A patch of protein where helix, strand and loops meet poses a mixed chemical problem: a binder must cover nonpolar side chains while satisfying the charges and backbone groups it takes away from water. Here the patch belongs to a Streptomyces anti-sigma factor antagonist, and the binder is a nanobody. Every structure and binding outcome below is computed, not measured.

Target: MPVERLVITPAVVERDAVLALAGELDLGGEAVLARAVSEMLDAGYRRVVLDCAGISFCDSRGFNALLAARQATQDAGAVLALAAVPERLQHLLTLVGAEEIFTTASTVEQARLTLAAADRQSEPT

Starting nanobody: QLQLVESGGGLVQAGGSMRLSCAASRNIKKFLVGWHRQAPGKQRELVAKILYTFPMYADSVKGRFTISRDNTKNTVYLQMNSLKVEDTAVYYCAANEGPDSAMYWGQGTQVTVSS

Here is the predicted structure of the unmutated complex.
């Protein structure tokens, strides 16, 4: 297949929305990612993990899609993490100086733990 | 303020099929809706759940059960194929609107699989 479209498989683990991304994260994937994130936020989930293990390709439009997802979660008072970022995507994040913009973790479970801690810090006194 | 009513249970022979329905009293589009079951003397366990169109299954039923929804009827279905005696239980529909909301439960429907 000359182009592998982005497919997102949502799941719920306890309080967390986990979105498994598979395929190419580029211009064609921007709307798909935005919709999936919006649906989880609309359903009341405020801890969102993007499982990146299945991302085979990401260009500048795919990176912009990740930034937009981060902004949407922030606008909703939610938190976002990237889990299992493939080496090629990690290199892109480093190249554009964005490795500190995103919360990342090696596994979905570690990302969930990190977001749980961040969520507690956002609670009012 | 959300009522869930299960139907479709009964007696079926092993290897057979059965479809359960969970009718909601109002729109459940944003709800996480699931089927749980409780066999005699056992703890209630999740069987399948669906959020929007995305199903999730317990390992014990993968490939045999299919959860689906029809939002125009506010109804969630559980299609159960290749039934085993071990599937005998009371099946409950459950739903919640977000992780911090209370879980709503139906009254349950008995499924009995005979050998």

Numbering is sequential along each chain, with no antibody scheme. Each mutant is made from the baseline, the best design so far, and compared with it.

Problem: The binder's Pro99, in CDR3, rests against target Arg15 and Tyr45. Would Pro99Trp tighten or loosen the grip on the target?

Solution: Loosen it greatly, by prediction. No reliable binding pose emerges. The bulky indole probably does not fit, and the loop also loses proline's backbone restraint.

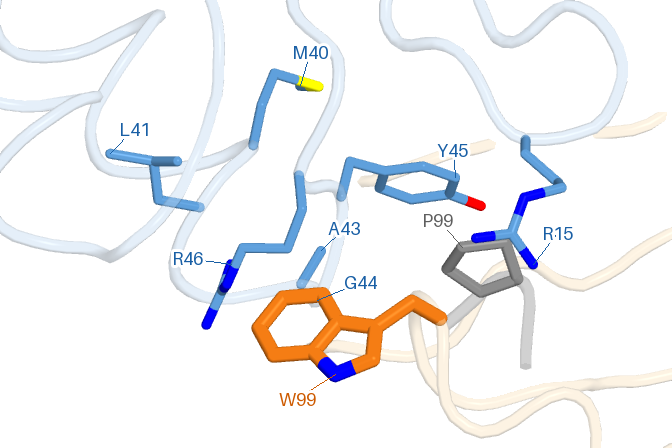
Pro99Trp overlaid on the baseline pose near target Arg15 and Tyr45, with the old side chain gray, the new one orange and target residues blue. Here and below, any dashes link polar atoms that lie close in one sampled model; the discussion ignores those that don't recur across predictions.

Problem: In CDR2, Tyr52 contacts target Glu39, Met40 and Ala43 and hydrogen-bonds to the Glu39 backbone. Does Tyr52Phe reduce affinity?

Solution: Yes, predicted affinity falls sharply, and the binder's placement becomes uncertain. Only the hydroxyl is removed, suggesting that its hydrogen bond anchors the ring against the helix.

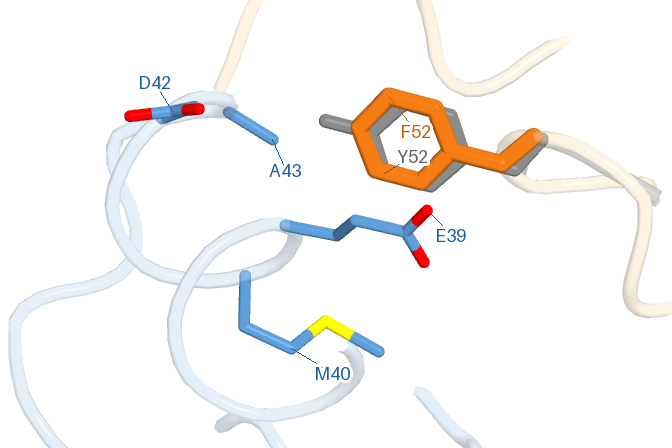
Tyr52Phe beside target Glu39, Met40 and Ala43.

Problem: Gly98 in CDR3 grazes target Ala43. Would swapping the baseline for Gly98Phe improve our hit?

Solution: No, a major predicted setback, with no dependable pose. There may be no room for a side chain here, or the loop may need a bend that glycine allows.

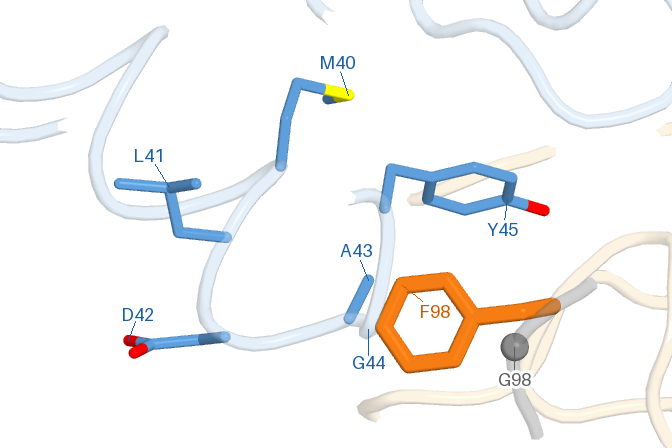
Gly98Phe overlaid on the baseline pose near target Ala43, Gly44 and Tyr45.

Problem: Met56 in CDR2 lies against target Ala11. Would Met56Thr tighten or loosen the grip?

Solution: Loosen it, the model suggests, and the complex is no longer well defined. Short, branched threonine probably cannot reach the strand as flexible methionine does.

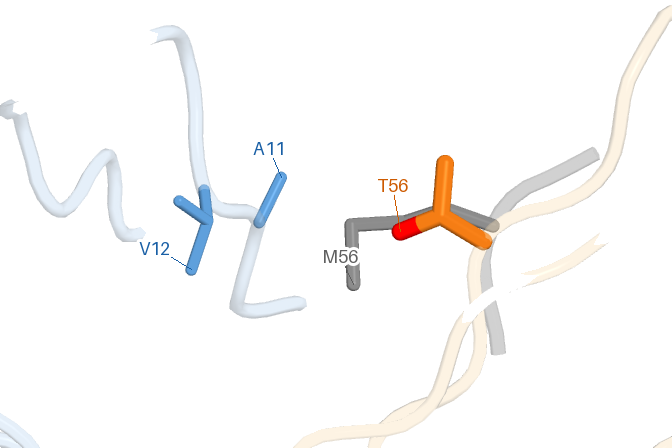
Met56Thr beside target Ala11 and Val12.

Problem: Ser101 in CDR3 has no consistent contact with the target. Does Ser101Gly reduce affinity?

Solution: No, predicted affinity increases, and this mutant becomes the baseline. Gly101 has no regular partner either, but the binder's Met56 gains contact with target Val12. Extra backbone freedom may help the binder settle.

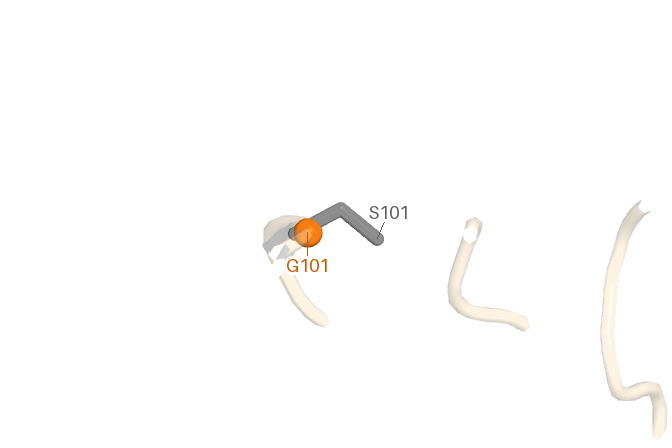
Ser101Gly, with no target residue near enough to draw.

Problem: In CDR2, Leu51 contacts target Met40, Ala43 and Tyr45, while neighboring Tyr52 bonds to the target's Glu39 backbone. Would Leu51Phe+Tyr52Phe improve our hit?

Solution: No, a severe computed setback, without a trustworthy pose. Tyr52Phe is damaging by itself, so this pair cannot tell us what Leu51Phe does.

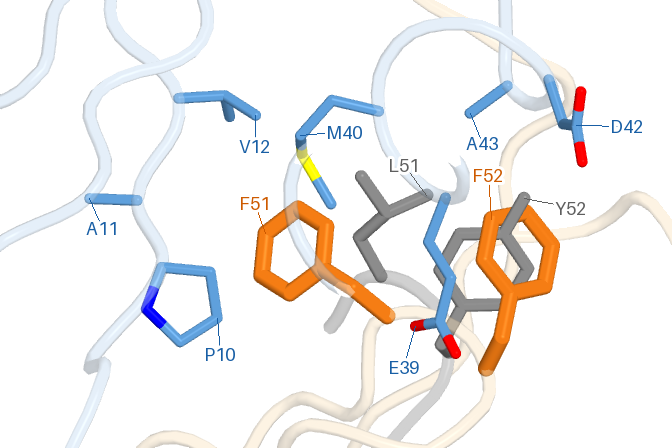
Leu51Phe+Tyr52Phe near target Val12, Glu39, Met40 and Ala43.

Problem: Met103 in CDR3 makes no lasting target contact. Would Met103Ile tighten or loosen the grip?

Solution: Neither, likely: predicted binding is about the same, and the baseline keeps methionine. Isoleucine also stays off the target, which may explain the indifference.

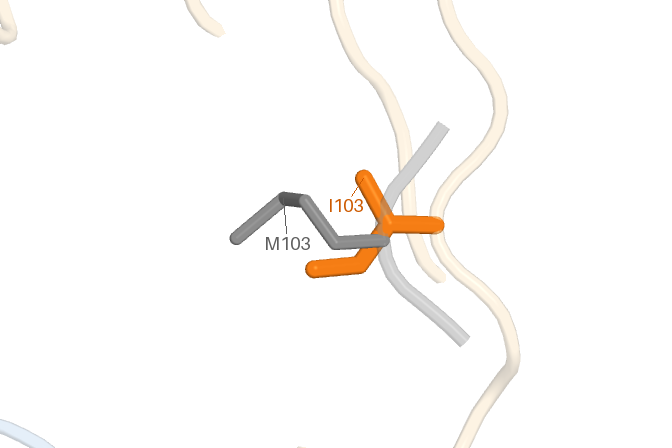
Met103Ile, with no target residue within drawing range.

Problem: Leu32 in CDR1 brushes target Val12 and Tyr45, and the binder's Pro99 meets target Arg15 and Tyr45. Does Leu32His+Pro99Gln reduce affinity?

Solution: Yes, modelled affinity drops steeply, and no convincing pose remains. Both substitutions put polar groups where nonpolar ones touch the target, a plausible cost, but their effects cannot be separated.

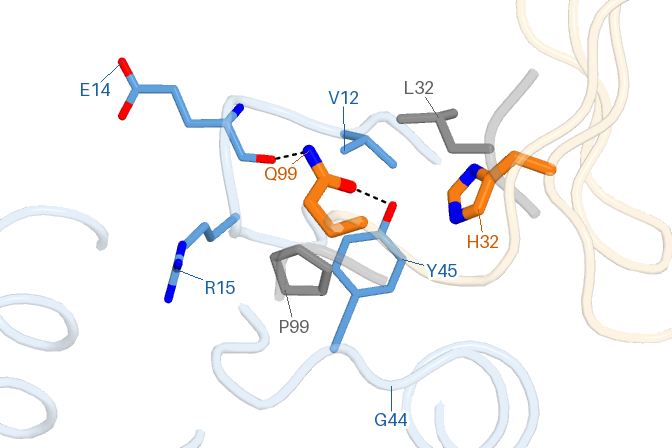
Leu32His+Pro99Gln near target Val12, Arg15 and Tyr45.

Problem: The baseline's Gly98 lightly touches target Ala43 and Tyr45. Would switching to Gly98Val improve our hit?

Solution: No, a large predicted setback that leaves the docking uncertain. Valine fails as phenylalanine does, strengthening the inference that tight space or backbone geometry calls for glycine.

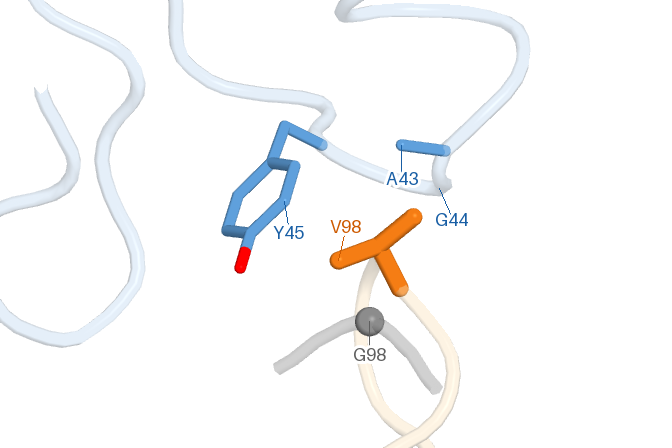
Gly98Val overlaid on the baseline pose beside target Ala43, Gly44 and Tyr45.

Problem: In CDR3, Asn96 has no consistent target partner and Glu97 just reaches target Ala43. Would Asn96Gln+Glu97Met tighten or loosen the grip?

Solution: Tighten it, by prediction, and both substitutions join the baseline. Gln96 still lacks a partner, while Met97 skims target Asp42 and Ala43. Removing a negative charge near Asp42 may help, although neither substitution is tested alone.

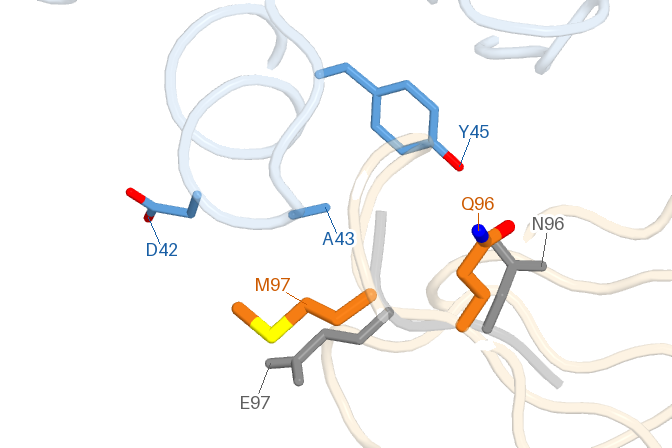
Asn96Gln+Glu97Met near target Asp42, Ala43 and Tyr45.

Problem: The binder's Pro99 still sits against target Arg15 and Tyr45. Does Pro99Leu reduce affinity?

Solution: Yes, expected affinity decreases greatly, with no settled pose. Since leucine and tryptophan both fail, hydrophobicity seems insufficient. Proline's compact, constrained ring is probably what matters.

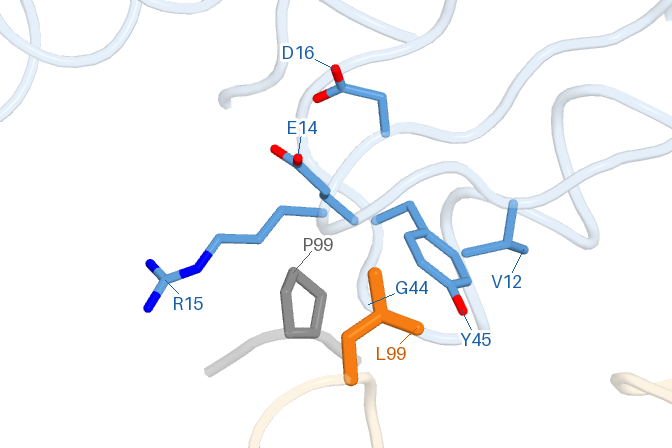
Pro99Leu beside target Arg15, Gly44 and Tyr45.

Problem: In the current baseline, Leu51 leans on target Met40. Would Leu51Phe alone improve our hit?

Solution: No, a major computed setback, even with the binder's Tyr52 intact. The model cannot place this mutant reliably, perhaps because a broad, rigid ring crowds the space beside the helix.

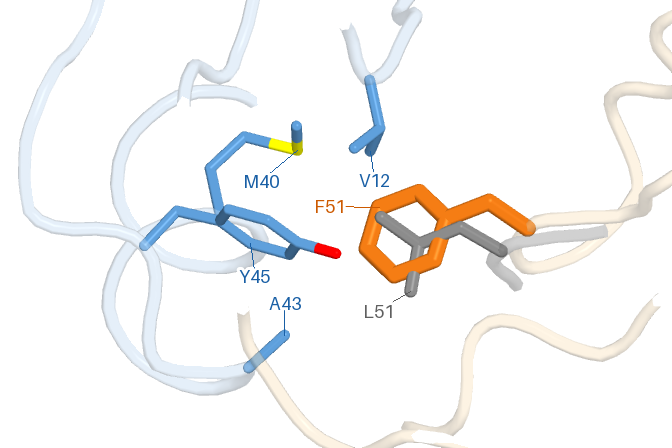
Leu51Phe among target Val12, Met40, Ala43 and Tyr45.

Problem: Phe54 in CDR2 lies on target Pro10. Would Phe54Arg tighten or loosen the grip?

Solution: Loosen it, the prediction says. Arg54 contacts target Thr9 as well as Pro10, but the binder's Tyr52 loses contact with target Met40. A flexible, charged chain probably covers proline less well than an aromatic face does.

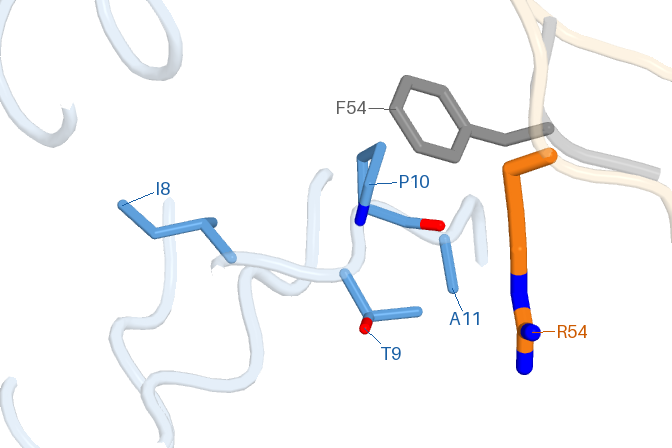
Phe54Arg beside target Thr9 and Pro10.

Problem: The baseline retains Phe54 against target Pro10. Does Phe54Tyr reduce affinity?

Solution: No, predicted affinity rises, and the substitution is kept. Tyr54 holds the Pro10 contact and adds a hydrogen bond to target Glu39, while the binder's Leu51 picks up target Tyr45. The hydroxyl seems to let one residue link strand and helix.

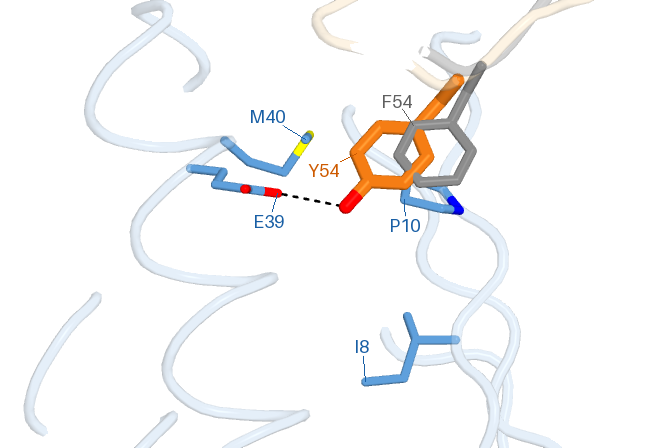
Phe54Tyr near target Pro10 and Glu39.

Problem: The binder's Tyr52 still bonds to the target's Glu39 backbone and nestles against Glu39, Met40 and Ala43. Would trading the baseline for Tyr52Arg improve our hit?

Solution: No, a large predicted setback. Arg52 only grazes target Glu39 and Asp42, and the binder's Leu32 loses contact with target Val12. A positive charge near these acids apparently cannot replace the ring's fit and its backbone bond.

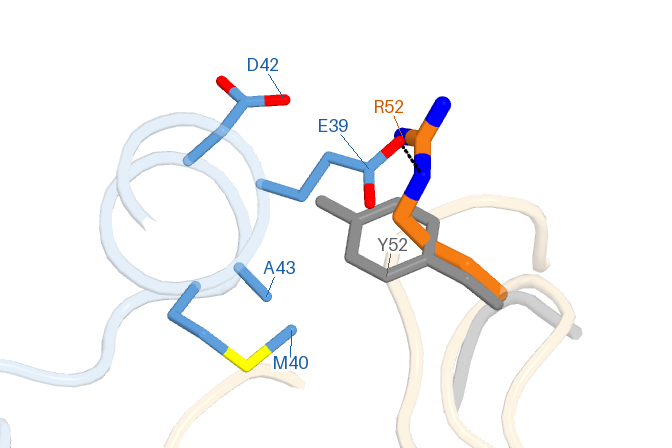
Tyr52Arg beside target Glu39, Met40, Asp42 and Ala43.

Problem: The baseline keeps Tyr52 and those same helix contacts. Would Tyr52Asn tighten or loosen the grip?

Solution: Loosen it greatly, in the model. Asn52 hydrogen-bonds to target Glu39 but lacks the ring's packing. The binder's Leu51 gains target Ala43, while its Lys30 loses target Asp42. Taken with phenylalanine and arginine, this suggests that the position needs ring and hydroxyl together.

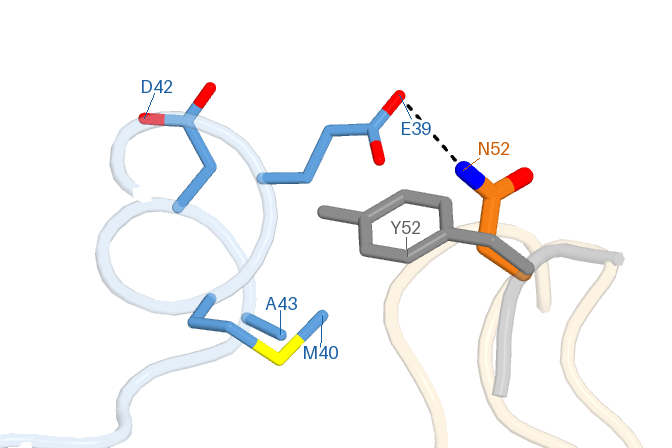
Tyr52Asn near target Glu39, Met40 and Ala43.

The best design overall is Phe54Tyr+Asn96Gln+Glu97Met+Ser101Gly. It is predicted to bind far better than the start, and its interface is modelled with confidence.

Final sequence: QLQLVESGGGLVQAGGSMRLSCAASRNIKKFLVGWHRQAPGKQRELVAKILYTYPMYADSVKGRFTISRDNTKNTVYLQMNSLKVEDTAVYYCAAQMGPDGAMYWGQGTQVTVSS

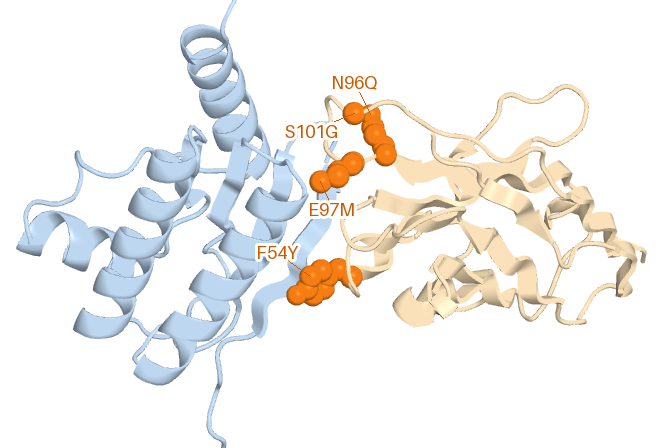
The final complex, with the target pale blue, the binder pale orange and side chains that differ from the start as orange spheres.

Against this target, the predictions favor two CDR2 tyrosines that each combine packing with a hydrogen bond: Tyr52 on the target's helix and Glu39 backbone, and Tyr54 between target Pro10 and Glu39. Beside them, they prefer leucine at binder position 51, against target Met40 and Tyr45, and a long nonpolar methionine at 56, over target Ala11 and Val12.

In CDR3, they favor Gly98, whose backbone hydrogen-bonds to that of target Ala43 in the final model, and Pro99 against target Arg15 and Tyr45. Gly101 and the Gln96 and Met97 pair are also preferred despite little direct contact.

The binder's Lys49 bonds to the target's Val12 backbone, its Asp100 forms a salt bridge with target Arg15, and its Lys30 and Leu32 touch target Asp42 and Val12 respectively, though no mutant isolates their worth. The predictions argue against enlarging binder residues 51 or 98, replacing Tyr52 or Pro99, shortening Met56, or trading the ring at 54 for a charge.